Mutating a minibinder against a bacterial GIY-YIG domain-containing protein

The target is a bacterial GIY-YIG domain-containing protein, or possibly one domain of it.

Target sequence: MNYVYILKCVDGTLYTGWTNNLEKRLKAHSSGKGAKYTRCRLPVELVYYEVYEDKISAMKREYEIKKLKRNEKLELIKK

Starting binder sequence: GQDEDEEEDEADDIIDDFIEEIQDNPNPEVIRRIFRRGRRAARRFKNKRVRRFFIIRVIIIAIAALKKIEKN

In silico complex, binder last:
Amino acid sequence: MNYVYILKCVDGTLYTGWTNNLEKRLKAHSSGKGAKYTRCRLPVELVYYEVYEDKISAMKREYEIKKLKRNEKLELIKK
Amino acid sequence: GQDEDEEEDEADDIIDDFIEEIQDNPNPEVIRRIFRRGRRAARRFKNKRVRRFFIIRVIIIAIAALKKIEKN
């Protein structure tokens, strides 16, 4: 399974990522080993995710979400 | 293992940087440089899955960004 997810960082900013193992990747972020963006903004919280069988669809969605403005990301999270 | 986790981190960092660069200066020259930099960066990944997934993500970004420019 492929996951596209949003983390809420300590400064209130939102980080979008892609992974094929959500639990493992979340542990990496929270332990200070994830991407540079989140390592500098710990703690982080999973606030949204989507699941895809197809990795291309998931990677396209990752880019779509990363381009969204903050208010648009917040609308996804509310749903 | 540990090496694979570190390469996943590096791949995400590079993708984040590329997207920011496009957002700052959305023009074909920037996109071409990002594609070249992406291909060069991919050669450094030892893990085949990380490399393959990274290349796909770079291609998706480049195509989507070029389509937006051509439409405008």
């Amino acid at each position: 399974m492929n996951y596209v997810y949003i983390l809420k960082c300590v400064d209130g900013t939102l980080y979008t990522g892609w992974t094929n193992n959500l639990e493992k990747r979340l542990k990496a972020h929270s332990s200070g080993k994830g991407a540079k963006y989140t390592r500098c903004r710990l703690p982080v919280e999973l606030v949204y995710y989507e699941v895809y069988e197809d990795k291309i669809s998931a990677m396209k969605r990752e880019y779509e979400i990363k381009k969204l403005k903050r208010n648009e990301k917040l609308e996804l999270i509310k749903k | 293992g540990q090496d694979e986790d570190e390469e996943e981190d590096e791949a995400d960092d590079i993708i984040d940087d590329f997207i920011e660069e496009i957002q700052d200066n959305p023009n074909p020259e920037v996109i071409r440089r990002i594609f070249r930099r992406g291909r060069r960066a991919a050669r450094r990944f030892k893990n085949k899955r990380v490399r393959r997934f990274f290349i796909i993500r770079v291609i998706i970004i480049a195509i989507a960004a070029l389509k937006k420019i051509e439409k405008n």

All structures and outcomes here are computed rather than measured, with each effect drawn from comparing predicted interfaces.

Problem: Binder D5 forms a salt bridge with target K24, while binder E8 only grazes target R25. How is the predicted thermodynamic favourability of binding affected by D5->F + E8->K?

Solution: It goes down, so the starting binder remains the parent sequence. F5 rests against target K24, and K8 hydrogen-bonds to the backbone of target W18 while touching T19 and R25. Placing a positive charge beside that arginine probably costs more than these contacts return.

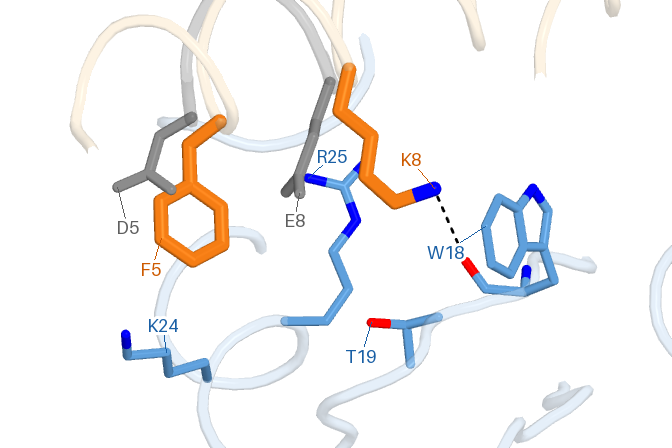
D5->F + E8->K, with old side chains in gray, new ones in orange, and target W18, T19, K24 and R25 in blue. These views use one predicted model apiece and draw its polar contacts as dashes; some don't hold up in repeat predictions, and the text doesn't count them.

Problem: Binder R57 lies against target W18 and M59 and pairs with E62; binder E8 is just within reach of target R25. Does E8->D + R57->M help or hurt?

Solution: It hurts predicted binding badly, and the binder can no longer be placed reliably. Methionine cannot replace arginine's salt bridge, a plausible cause, though the shorter acid may contribute.

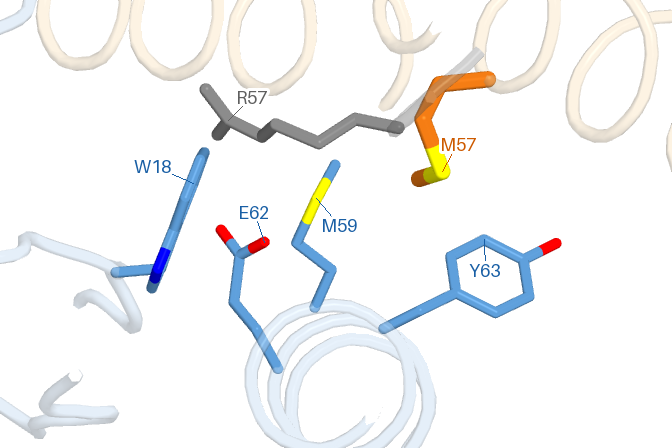
R57->M beside target W18, M59, E62 and Y63.

Problem: Binder D16 touches and hydrogen-bonds to target Y15 and bridges to K66, while binder E8 skims target R25. Should I prioritize E8->K + D16->T when choosing which binders to make?

Solution: No, deprioritize it; predicted binding falls steeply, with no dependable arrangement to inspect. Both mutations remove acids from the first helix, which probably weakens its attraction to the basic target residues opposite.

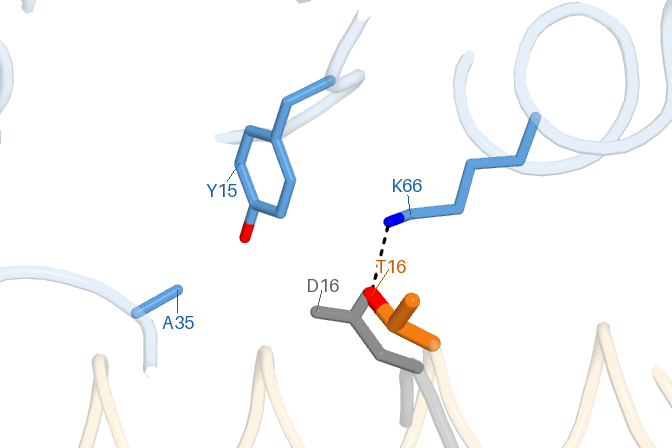
D16->T with target Y15, A35 and K66.

Problem: Binder D13 sits against target A35 and K36, hydrogen-bonding to the latter's backbone. Binder R57 engages target W18, M59 and E62. Does D13->E + R57->N leave binding intact?

Solution: No, it severely impairs predicted binding. E13 keeps the aspartate's contacts, but N57 hardly reaches target M59 and E62. Binder D12 loses target R25 and sits near the like-charged E62, while binder D16 loses target Y15. Removing the long arginine may unsettle both contacting helices.

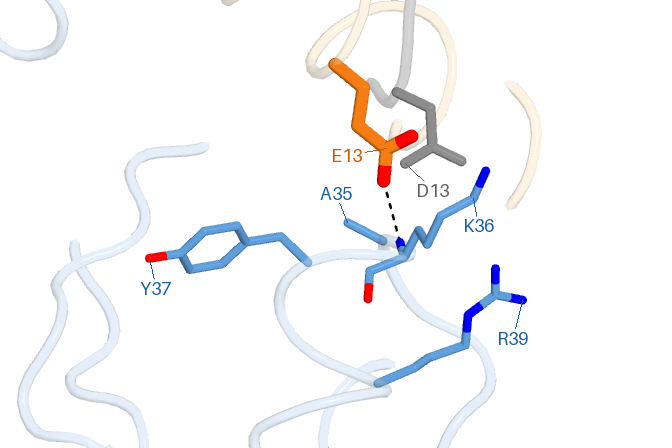
D13->E near target A35, K36, Y37 and R39.

Problem: Binder D16 makes polar contacts with target Y15 and K66, and binder I19 nestles against target Y63 and K66. True or false: relative to the parent sequence, D16->V + I19->V would favor binding to the target.

Solution: False; it is predicted to disfavor binding strongly, and the binder's placement becomes uncertain. Valine offers neither aspartate's polar bonds nor isoleucine's reach, and either loss could matter.

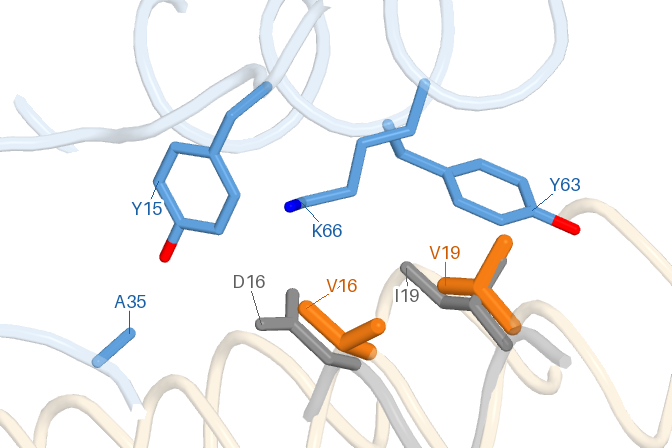
D16->V + I19->V with target Y15, A35, Y63 and K66.

Problem: Consider D12->T + F53->Y. Binder D12 pairs with target R25, and binder F53 leans on target W18, K55 and M59. Does this variant raise, lower, or preserve binding?

Solution: It lowers predicted binding greatly. Y53 retains the ring's contacts, whereas T12 gives up the salt bridge and merely brushes target Y15 and A35. The missing charge is the likelier explanation.

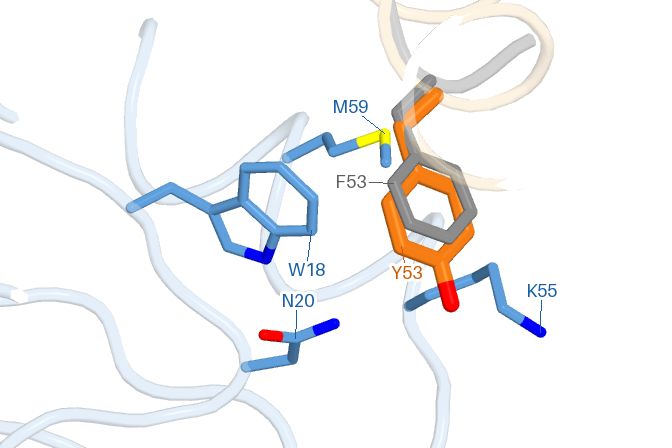
F53->Y among target W18, N20, K55 and M59.

Problem: Binder I56 touches the target's I56 and M59, next to binder R57 on target W18, M59 and E62. How is the predicted thermodynamic favourability of binding affected by I56->F + R57->A?

Solution: It goes down sharply, and no trustworthy complex emerges. Alanine lacks both arginine's charge and the long chain that lies along the target, which probably matters, although the added ring's effect cannot be separated.

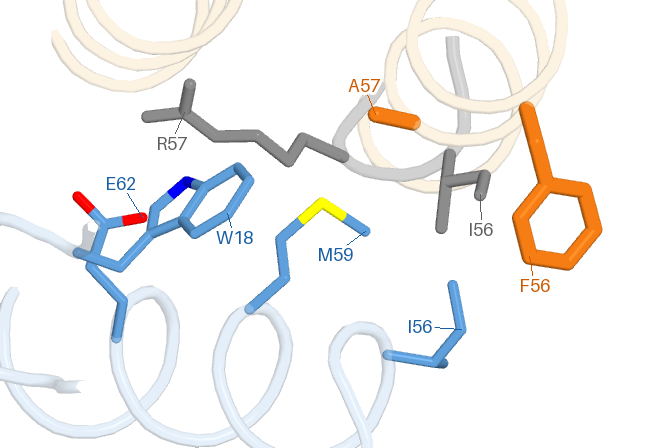
I56->F + R57->A facing target W18, I56, M59 and E62.

Problem: Binder R39, on the second helix, has no lasting contact with the target. Binder A64, on the third, touches target Y63. Does R39->M + A64->M help or hurt?

Solution: It helps predicted binding, and this variant becomes the parent sequence. M64 spreads across target K60, Y63 and E64, and binder I60 takes over the contact with target I56. Binder K68 also comes near the like-charged target K67. The flexible, nonpolar M64 probably fills space that alanine leaves empty, though removing a positive charge at binder position 39 may help too.

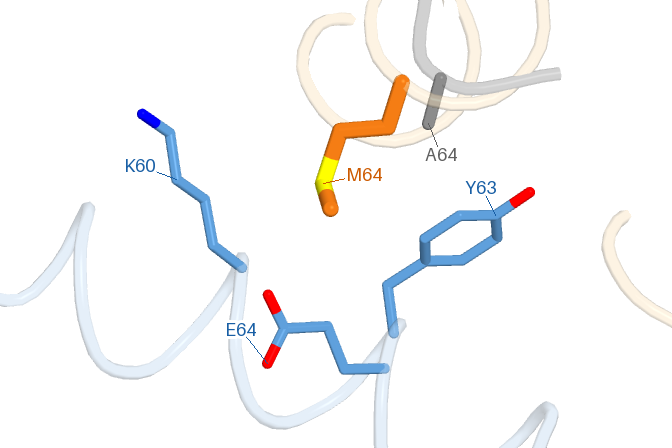
A64->M with target K60, Y63 and E64.

Problem: Binder D13 touches target K36 and hydrogen-bonds to its backbone; binder R57 still meets target W18, M59 and E62. Should I prioritize D13->N + R57->M?

Solution: No, deprioritize it; expected binding falls a long way, and the model settles on no reliable placement. Asparagine can still accept a hydrogen bond, so suspicion falls mainly on losing the arginine's salt bridge.

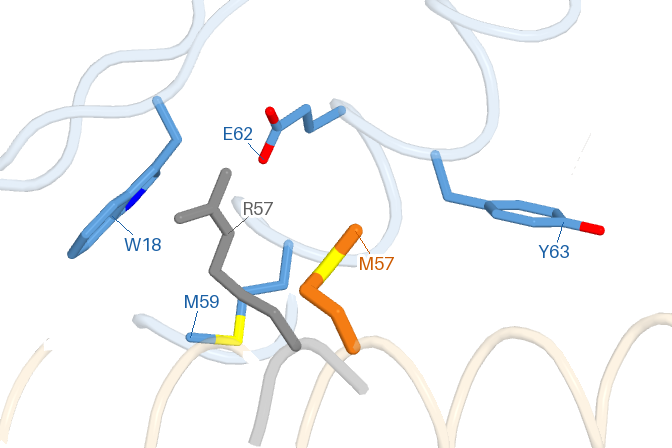
R57->M and the nearby target residues W18, M59, E62 and Y63.

Problem: Binder R32 and K48, on the second and third helices, make no consistent contact with the target. Does R32->I + K48->A leave binding intact?

Solution: No, it impairs predicted binding. Neither new residue engages the target, so the contacts do not explain the decline.

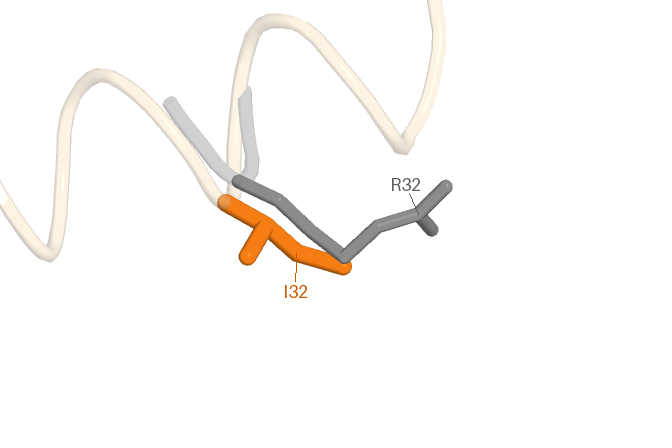
R32->I, with no target residue close enough to draw.

Problem: Binder D5 pairs with target K24, and binder A65 makes only glancing contact with target Y63. True or false: relative to the parent sequence, D5->H + A65->Y would favor binding.

Solution: False; it heavily disfavors modelled binding and leaves the complex's geometry in doubt. A bulky tyrosine might crowd target Y63, and histidine gives up a negative charge, but neither effect is isolated.

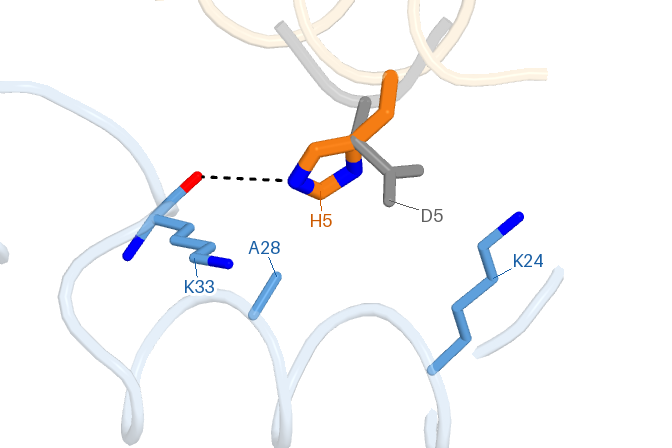
D5->H near target K24, A28 and K33.

Problem: Consider Q2->P + D9->A. Binder Q2 has no regular partner on the target, while binder D9 bridges to target R25 and touches G34. Does this variant raise, lower, or preserve binding?

Solution: It raises predicted binding substantially, and both mutations join the parent sequence. A9 stays against target G34. Binder E8 now pairs with target R25, binder E4 with target K24, and binder D13 regains contact with target A35. A small residue may let the helix settle while neighbouring acids take over the charge pairing. Proline, often tolerated at the start of a helix, could also contribute.

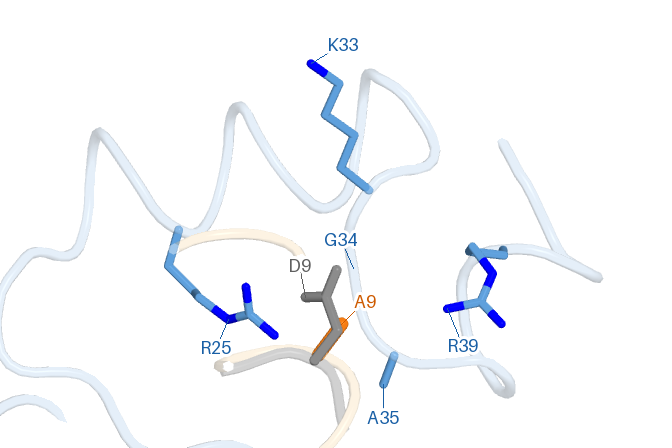
D9->A with target R25, K33, G34, A35 and R39.

Problem: Binder D13 contacts target A35 and K36, with a hydrogen bond to the K36 backbone. Binder I15 scarcely meets target E62. How is the predicted thermodynamic favourability of binding affected by D13->M + I15->F?

Solution: It goes down markedly. F15 lies against target E62 and K66, but M13 touches only target K36, and binder E8 loses its bridge to target R25. Extra nonpolar contact apparently fails to replace the lost polar bonds, or the ring itself may shift the helix.

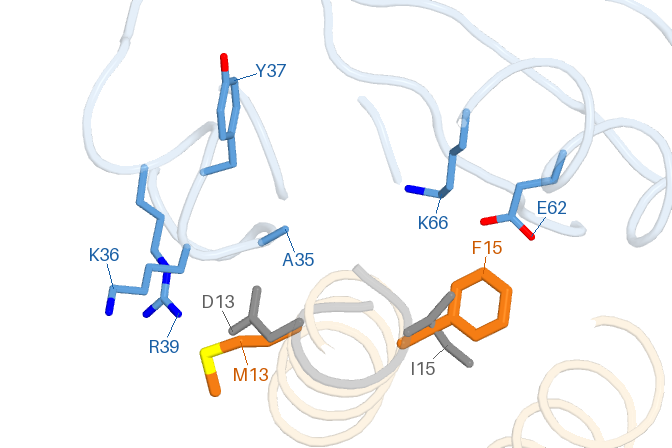
D13->M + I15->F beside target A35, K36, Y37, R39, E62 and K66.

Problem: Binder D5 has its salt bridge to target K24, and binder I56 rests on target M59. Does D5->M + I56->Y help or hurt?

Solution: Neither; predicted binding is about the same, and the parent sequence stays. M5 moves to target A28 and K33, while Y56 covers target K55, I56 and M59. The lost bridge may be dispensable because binder E4 also pairs with target K24, or the new packing may offset it.

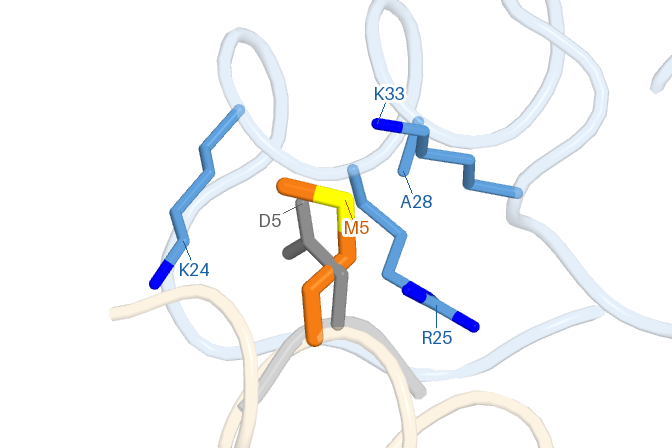
D5->M with target K24, R25, A28 and K33.

Problem: Binder D12 pairs with target R25, and binder A65 lightly brushes target Y63. Should I prioritize D12->K + A65->E when choosing which binders to make?

Solution: No, deprioritize it; computed binding falls drastically. E65 hydrogen-bonds to target Y63 and bridges to K67, and K12 bonds to the backbone of target W18. However, K12 also puts positive charge against target R25, and binder E4, A9 and R57 lose contact with target K24, G34 and W18, respectively. The charge reversal probably outweighs the gains.

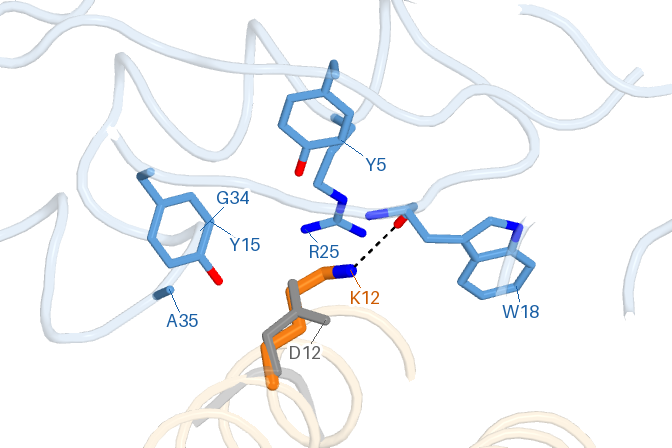
D12->K among target Y5, Y15, W18, R25, G34 and A35.

Problem: Binder D5 bridges to target K24, and binder F53 contacts target W18, K55 and M59. Does D5->E + F53->Y leave binding intact?

Solution: Yes, predicted binding is essentially untouched, and neither mutation is kept. E5 shifts to target A28 and K33, binder E8 loses its bridge to target R25, and Y53 keeps the same neighbours. Tyrosine thus seems tolerated, which points more firmly to D12->T as the cause of the earlier drop.

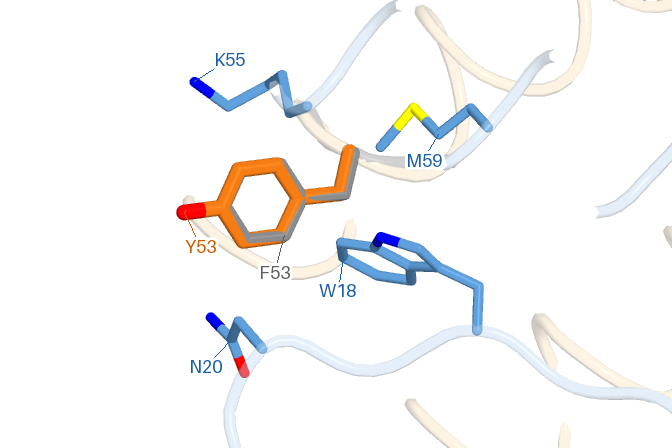
F53->Y next to target W18, N20, K55 and M59.

Problem: Binder F53 sits on target W18, K55 and M59, and binder K68 lies near target K67. True or false: relative to the parent sequence, F53->D + K68->E would favor binding.

Solution: True; predicted binding improves, and both mutations enter the parent sequence. D53 keeps the ring's neighbours and adds a salt bridge to target K55. E68 bridges to target K67 and touches and hydrogen-bonds to Y63. Each acid meets a target lysine, so better charge matching is the likely reason, although their shares are unknown.

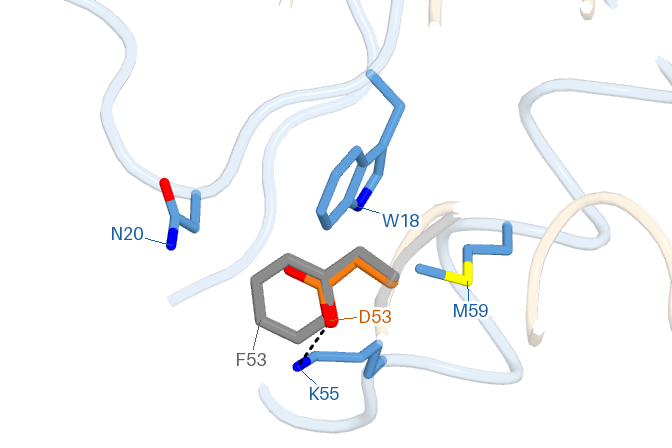
F53->D with target W18, N20, K55 and M59.

Problem: Binder Q23 is at the fringe of target K66 and K67, while binder I60 presses on target I56, M59 and K60. Consider Q23->K + I60->V. Does it raise, lower, or preserve binding?

Solution: It roughly preserves predicted binding, and the parent sequence is retained. K23 touches target K67, V60 keeps target M59 and K60 but loses I56, and binder D53 slips off target M59. Valine seemingly supplies enough nonpolar contact here.

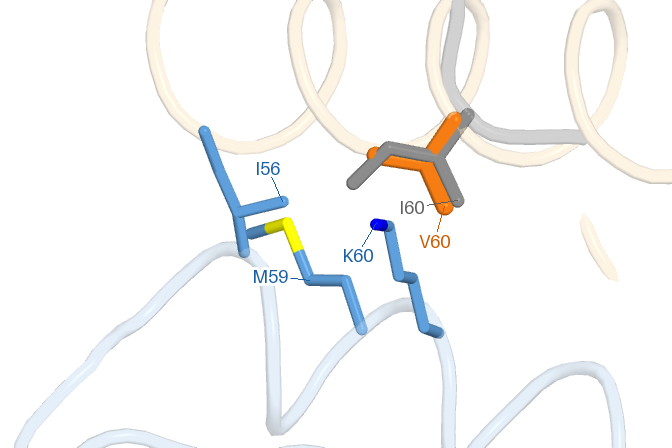
I60->V facing target I56, M59 and K60.

The best design overall carries Q2->P + D9->A + R39->M + F53->D + A64->M + K68->E. Its interface is modelled with confidence, and it is predicted to bind far better than the starting binder.

Final sequence: GPDEDEEEAEADDIIDDFIEEIQDNPNPEVIRRIFRRGMRAARRFKNKRVRRDFIIRVIIIAIMALKEIEKN

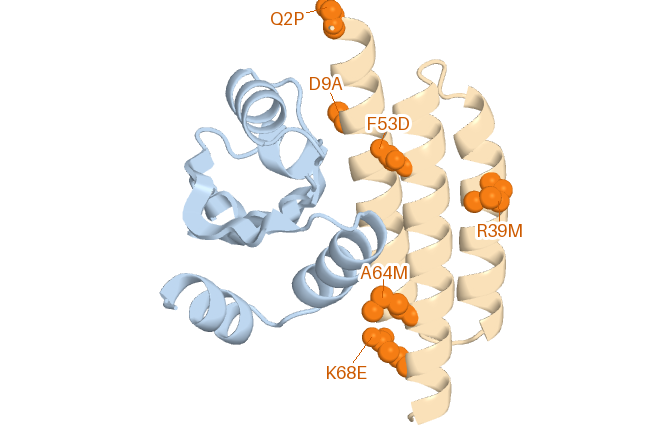
The whole final complex, with the target in pale blue, the binder in pale orange, and side chains that differ from the start as orange spheres.

The predictions favor an acidic first helix facing the target's basic residues. Binder D12 pairs with target R25, binder D13 bonds to the backbone of target K36, and binder D16 holds target Y15 and K66. Every variant altering one of these aspartates fares much worse, though always with a second mutation present. Binder E4 and E8 cover target K24 and R25 between them, and with E4 engaged, binder position 5 appears more forgiving. Alanine suits binder position 9, against target G34.

On the third helix, the predictions favor keeping binder R57, which spans target W18, M59 and E62. Nonpolar binder residues at 56, 60, 61 and 64, joined by I19 from the first helix, cover the surface around target M59 and Y63, with room for methionine at binder position 64. Acids at binder positions 53 and 68 complement target K55 and K67.

The changes to avoid, by these predictions, are lysine at binder positions 8 or 12, replacement of binder D12, D13, D16 or R57, and, less certainly, a larger residue at binder position 65. Added contacts alone do not ensure better predicted binding; the favored designs add packing and matched charges while keeping these polar anchors.